A nanobody against a Vibrio cholerae heptose phosphatase

A protein surface that mixes carboxylates, exposed hydrophobic side chains and an open strand edge is awkward to bind, because each polar group stripped of water needs a new partner. Such was the site on D-glycero-beta-D-manno-heptose-1,7-bisphosphate 7-phosphatase from Vibrio cholerae serotype O1. All structures and outcomes here were computed, not measured, and real binding may differ.

Target sequence: MAKPAVFLDRDGVINVDHGYVHDEHDFQFIEGVFEATAALQRMGYLLVLVTNQSGIARGKFSEERFISLTQWMDWNFADNGVEFDGIYYCPHHAEHGIGQYKEECDCRKPKPGMFLSARDFLNIDMANSVMVGDKAEDMMAAEAAGVGTKILVRTGKPITEQGEALATVVLDSIRDVPHYLLRVKK

Starting nanobody: EVQLVESGGGLVQPGRSLTLSCAASGFTSDRVFMGWYRQAPGKQRELVAAIIGKSVFYADSVKGRFTISRDNAKNSIYLQMNSLRPEDTALYYCARNTEDTSSGEFVWGQGTQVTVSS

Predicted complex (target, then binder):
């Protein structure tokens, strides 16, 4: 039977968005993120990361550097009892990409490709799923993928009118998401 | 001291299948990234499929045709390659991250050649 997921952006949702975060020393976990994701997992959601990483495309850091940071991040979640069911990223940019990363892909948000890949691989019930992001493109990608609940958080980029219009709700932080979901699903 | 040895490459006709194996010698952990890369002549090395924790990733070009799996008891990963196409022709490398994530350096195998041709 298909299971619902919580799709999570990384920068501005899981970690503080310092721009092109690629080093462990710059990776600051958002307050309460481990507790929130653990609660979402206990509620029966699959946890799926979906992140644009145009820093790879632009040559700000290597794909290998990003993978090493992601392994470190995964270990920190595991130490707190949280295990991601899927990790998806887009290393491309059609205009500013370098070499193999200069590509008009289907995975870069606001396109839904990462969501659809996760859906197919994990057998996700998209209509009962949730996206937590900080930008309009997160809401647009989730909408295009058929994700039922679209949450904008204030811990990343400033909320735009376009993002707010697409969002189901705006919350202060990922730490508020479990409580919100418990209220609306009653 | 971890070494990676790929095997299973060969010459096959389009539409056929191959299974690649990568055996890690020495110490390894099931929470360390492992993946398959490929490099065609004149092109950059590209990530094809990967495992980190229980998460798996596939490049768009191989999604639905290739399957990565891990056998922790044997310290091995596999790449099942179905419906092979001429554009899958490449030298296929196994790669592993290290437990020192700050360096960002990977361990690489020597590669196994896959050639898809009639």
């Amino acid at each position: 039977m298909a299971k619902p997921a919580v799709f999570l952006d990384r920068d501005g949702v899981i970690n503080v968005d310092h721009g092109y975060v690629h080093d462990e020393h710059d990776f600051q976990f958002i307050e309460g993120v481990f507790e929130a994701t653990a609660a979402l997992q206990r509620m029966g959601y699959l946890l799926v990361l979906v992140t644009n990483q145009s820093g790879i495309a632009r040559g700000k850091f290597s794909e290998e550097r990003f993978i090493s940071l992601t392994q470190w991040m995964d270990w920190n979640f595991a130490d707190n009892g949280v295990e991601f069911d899927g990790i998806y990223y887009c290393p491309h940019h059609a205009e500013h990409g370098i070499g193999q990363y200069k590509e008009e892909c289907d995975c870069r948000k606001p396109k839904p490709g990462m969501f659809l890949s996760a859906r197919d691989f994990l057998n996700i019930d998209m209509a009962n799923s949730v996206m937590v992001g900080d930008k309009a493109e997160d809401m647009m990608a989730a909408e295009a993928a058929g994700v039922g609940t679209k949450i904008l958080v204030r811990t990343g980029k400033p909320i735009t009118e376009q993002g707010e219009a697409l969002a189901t709700v705006v919350l202060d932080s990922i730490r508020d998401v479990p409580h919100y979901l418990l209220r609306v699903k009653k | 001291e971890v070494q990676l040895v790929e095997s299973g490459g060969g010459l096959v006709q389009p539409g056929r299948s191959l299974t690649l194996s990568c055996a890690a010698s020495g110490f390894t952990s099931d929470r360390v990234f492992m993946g398959w890369y490929r490099q065609a002549p004149g092109k950059q090395r590209e990530l094809v499929a990967a495992i980190i924790g229980k998460s798996v990733f596939y490049a768009d070009s191989v999604k639905g045709r290739f399957t990565i799996s891990r056998d922790n008891a044997k310290n091995s990963i596999y790449l099942q390659m179905n419906s092979l196409r001429p554009e899958d022709t490449a030298l296929y490398y196994c790669a592993r991250n290290t437990e020192d994530t700050s360096s960002g350096e990977f361990v690489w195998g020597q590669g196994t050649q896959v050639t898809v041709s009639s």

Numbering runs sequentially along each chain, without an antibody scheme. Each candidate was made from the best design so far, the template.

The first candidate was S55K/T101S/F106L. The binder's Ser55, in CDR2, had hydrogen-bonded to the backbone of target Gly86 and Ile87. In CDR3, Thr101 had bonded to target Glu24 and lain along a helix, while Phe106 covered target Glu64 and Ile67. The interface was predicted to bind worse. Lys55 formed salt bridges with target Asp74 and Glu83, but Ser101 lost target Glu24 and Leu106 left target Ile67, losses that perhaps outweighed the gains.

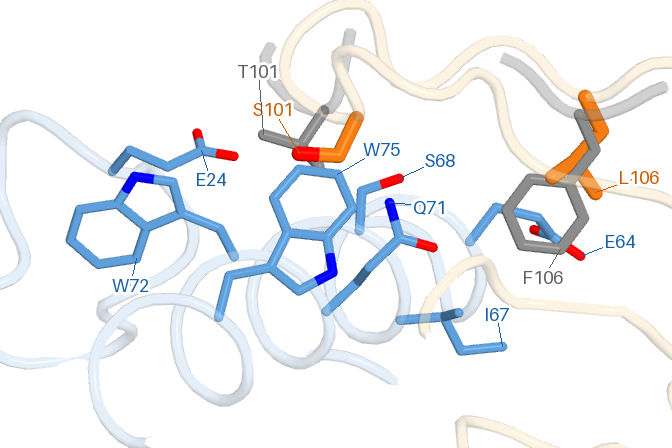
T101S and F106L, with old side chains gray, new ones orange and target residues, including Glu24, Glu64 and Ile67, blue. In every panel, a dashed line is a polar contact in that particular model; a bond that most other predictions lack is treated as absent in the text.

T98L/F106W changed that same phenylalanine and CDR3's Thr98, whose backbone bonded to target Gln71. The variant showed poorer predicted binding. Leu98 kept the bond, and Trp106 added one to target Ser68, but the binder's Asn97 lost its bond to target Gln71. The extra bulk may have disturbed the loop.

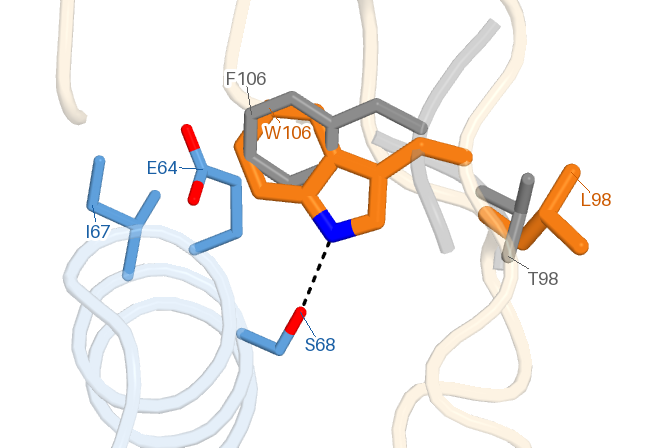
F106W and T98L with target Glu64, Ile67 and Ser68.

T101S alone removed a methyl group from the threonine lying against target Ser68, Gln71, Trp72 and Trp75. Interaction with the target was expected to be unaffected, and the template stayed. Ser101 only grazed target Glu24 and Ser68, so the threonine's contacts seemed dispensable, pointing to the other swaps for the first candidate's decline.

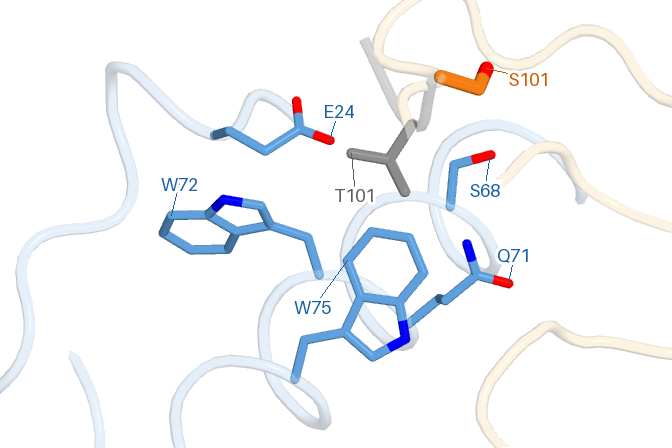
T101S beside target Glu24, Ser68 and Trp75.

S55M/N97S/F106W altered the serine at the target's strand, the phenylalanine over target Ile67, and CDR3's Asn97, which bonded to target Ser68 and Gln71. It produced about equivalent computed binding and was not kept. Met55 lay along target Phe84 to Ile87 without hydrogen bonds, Ser97 kept both partners, and Trp106 again reached target Ser68. Gains and losses may have cancelled.

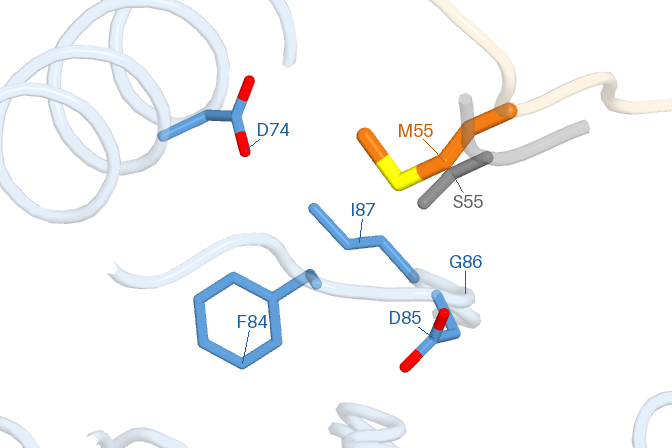
S55M along target Phe84 to Ile87.

N97G/E99D removed the side chain bonded to target Ser68 and Gln71 and shortened CDR3's Glu99, which rested on target Trp75. The modelled association seemed to improve, and this became the template. Both new residues made only faint contact, while the binder's Tyr37 and Phe57 settled against target Glu64 and Tyr89, respectively. A trimmer loop may have seated better, though neither swap was tested alone.

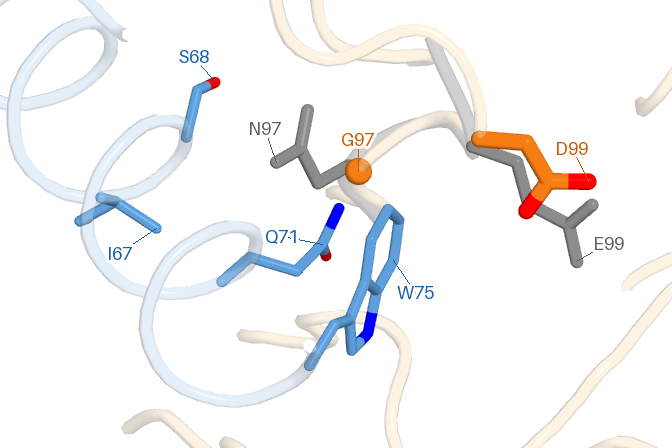
N97G and E99D near target Ser68, Gln71 and Trp75.

F106R put a charge where the ring covered target Glu64 and Ile67. The interface was predicted to bind worse. Arg106 made a salt bridge with target Glu64 and a hydrogen bond to target Ser68, but abandoned the isoleucine. Polar contacts, which compete with water, apparently did not repay the lost hydrophobic packing.

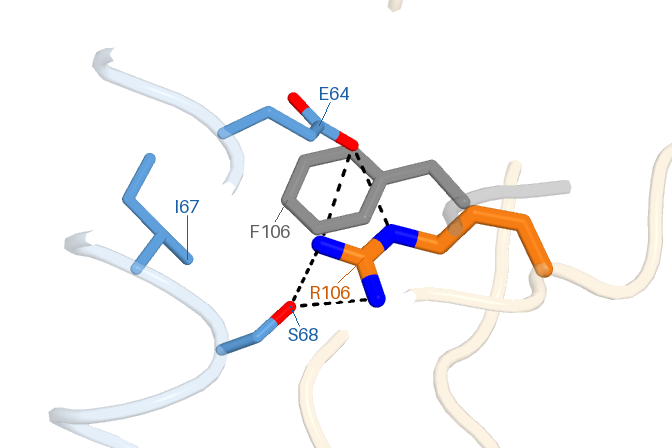
F106R with target Glu64, Ile67 and Ser68.

V32I/I52L/D99E changed three loosely engaged binder residues: CDR1's Val32 near target Gln71 and Trp75, CDR2's Ile52 over the same helix, and Asp99 beside target Trp75. The variant showed better predicted binding and became the template. Ile32 and the restored Glu99 stayed peripheral, whereas Leu52 fitted against target Thr70, Gln71 and Asp74. Leucine's branching may suit that surface, but the credit belongs to the set.

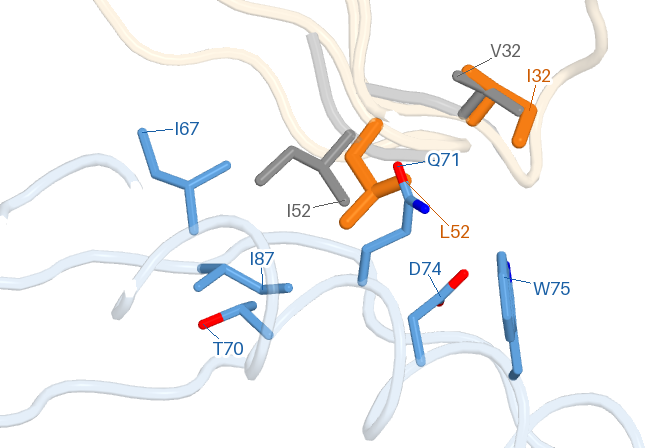
I52L and V32I near target Thr70, Gln71, Asp74 and Trp75.

K54R/F106Y replaced CDR2's Lys54, which contacted target Glu83 and paired with target Asp85, and added a hydroxyl to the ring over target Glu64 and Ile67. Interaction was expected to be slightly disfavoured. Arg54 paired with both neighbouring acids and Tyr106 kept the ring's packing, so these contacts did not explain the dip.

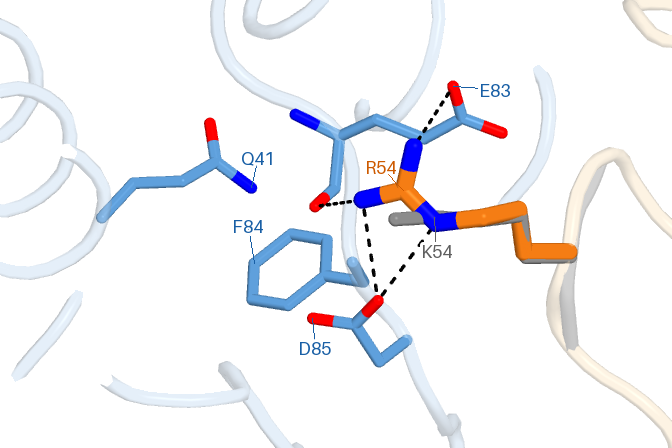
K54R beside target Glu83 and Asp85.

F33W enlarged a CDR1 residue that leaned on target Ile67 and bonded through its backbone to target Gln71. It produced about equivalent computed binding and was not kept. Trp33 made the same contacts, its larger ring apparently finding nothing more to hold.

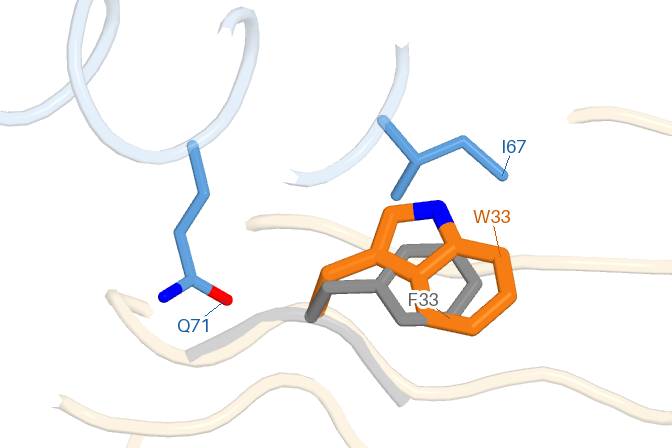
F33W with target Ile67 and Gln71.

K54A cut back the lysine lying against target Glu83 and Asp85. The modelled association seemed to deteriorate sharply. The nanobody could no longer be placed reliably, so no new contacts could be read. The positive charge had probably helped anchor CDR2 to this acidic loop.

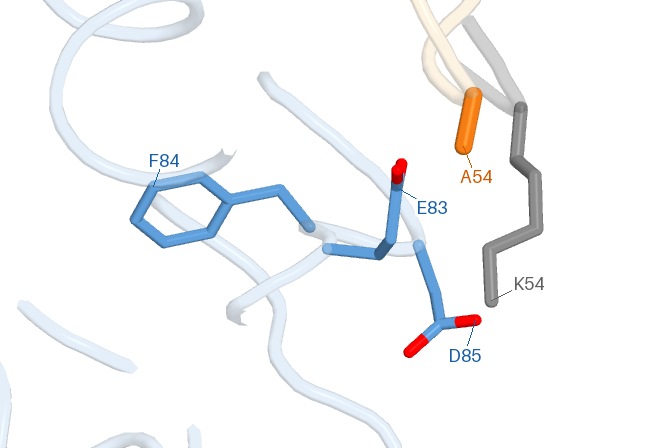
K54A with target Glu83, Phe84 and Asp85.

K54R/F57W/S103D changed that lysine again, along with CDR2's Phe57 and CDR3's Ser103, which brushed target Tyr89 and Arg65, respectively. The interface was predicted to bind much as before, and the template stayed. Arg54 paired with target Glu83 and Asp85, while Trp57 and Asp103 remained marginal, suggesting that either cation could serve at position 54.

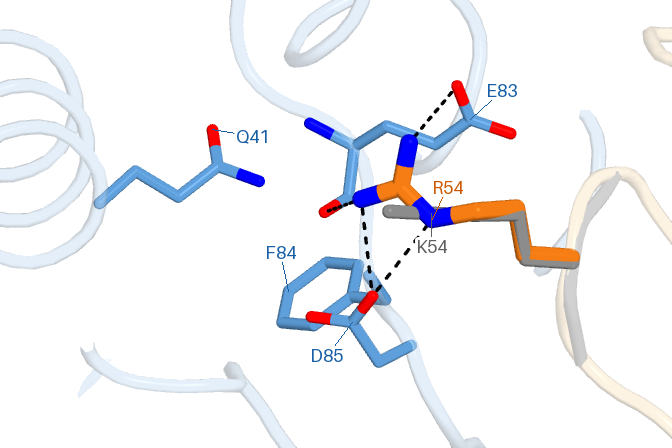
K54R near target Glu83, Phe84 and Asp85.

F57N put a small amide in place of the ring skimming target Tyr89. The variant showed slightly better predicted binding and became the template. Asn57 hydrogen-bonded to the backbone of target Ile87, though the binder's Lys54 and Ser55 each lost a hydrogen bond. Shedding an underused ring may have helped.

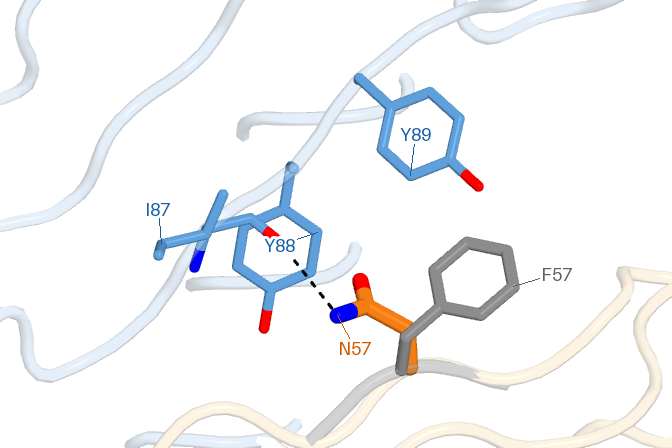
F57N beside target Ile87, Tyr88 and Tyr89.

R31M neutralised CDR1's Arg31, which formed salt bridges with target Asp74 and Glu83 and lay against target Trp75. Interaction was expected to be strongly disfavoured. Met31 touched target Gln71 and Trp75 but neither acid, and the binder's Phe33, Tyr37 and Gln44 lost hydrogen bonds. The charge pairs had probably held the wider interface in register.

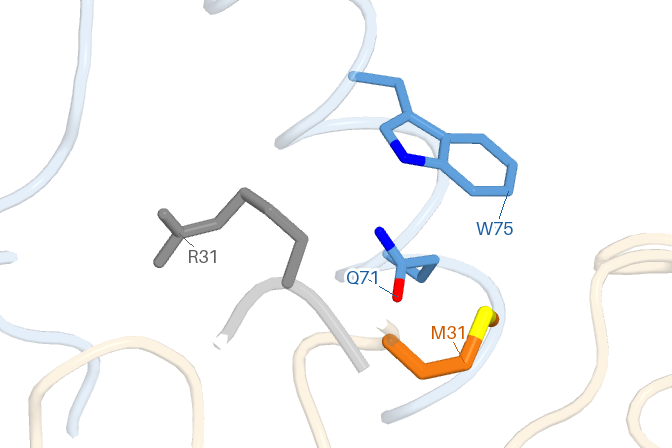
R31M near target Gln71 and Trp75, with the old binder laid onto the new pose.

K54V/G97H replaced the lysine paired with target Asp85 and the glycine just reaching target Gln71. It produced far looser computed binding than the template. Val54 touched the aspartate without a salt bridge, while His97 bonded to target Ser68 and Gln71. The lost charge was the likely cause, given K54A, though refilling position 97 may have contributed.

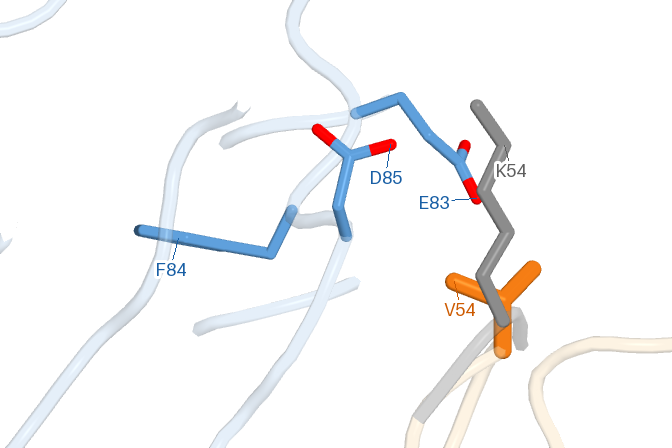
K54V beside target Glu83 and Asp85.

R31I/G53L/T98Y changed the arginine bridging target Asp74 and Glu83, CDR2's Gly53 near that same glutamate, and the threonine backbone-bonded to target Gln71. The modelled association seemed to deteriorate greatly, and the pose shifted. Ile31 met target Gln71 and Trp75, Leu53 met target Phe84, Gly86 and Ile87, and Tyr98 kept the backbone bond. Losing the arginine could have sufficed, as with R31M, but added bulk may also have displaced the binder.

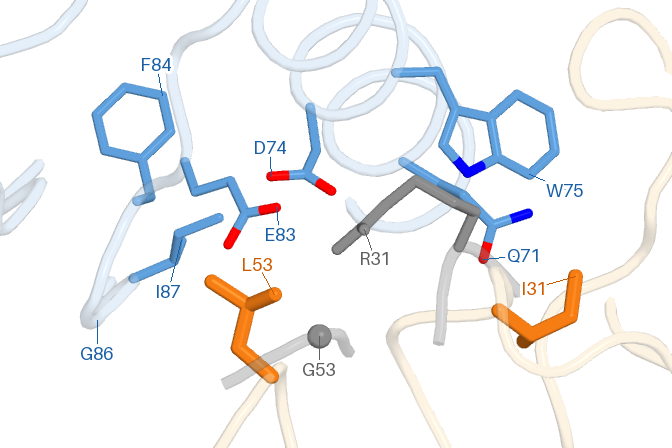
R31I and G53L with target Asp74, Trp75, Glu83 and Phe84.

N57I exchanged the amide bonded to the backbone of target Ile87 for a hydrocarbon. The interface was predicted to bind about the same, and the template stayed. Ile57 gave up the bond and rested on target Tyr89, so modest packing apparently served about as well.

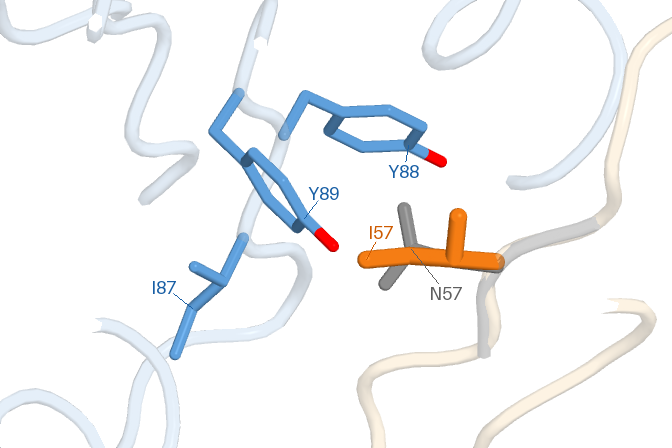
N57I beside target Ile87, Tyr88 and Tyr89.

The best design overall carried V32I/I52L/F57N/N97G. It had a confidently modelled interface and was predicted to bind far better than the start.

Final nanobody: EVQLVESGGGLVQPGRSLTLSCAASGFTSDRIFMGWYRQAPGKQRELVAAILGKSVNYADSVKGRFTISRDNAKNSIYLQMNSLRPEDTALYYCARGTEDTSSGEFVWGQGTQVTVSS

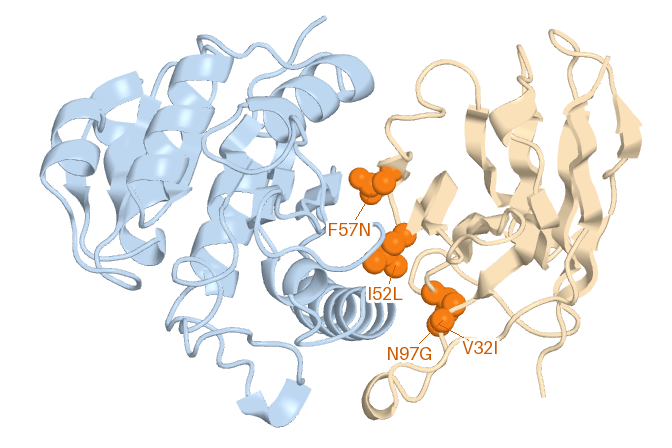
The whole final complex, target pale blue and binder pale orange, with side chains that differ from the start as orange spheres.

Above all, the predictions favoured positive charge facing the target's Asp74, Glu83 and Asp85: arginine at binder position 31 and lysine at 54, where arginine seemed tolerable. They also favoured aromatic cover for target Ile67 from the binder's Phe33 and Phe106, with no evident gain from larger rings. Leucine at binder position 52 and glycine at 97 suited the target's helix, although each arrived with other swaps, and position 57 accepted asparagine or isoleucine beside the strand. The things to avoid were neutral side chains at 31 or 54, arginine at 106, and the assumption that an extra hydrogen bond or salt bridge must tighten predicted binding.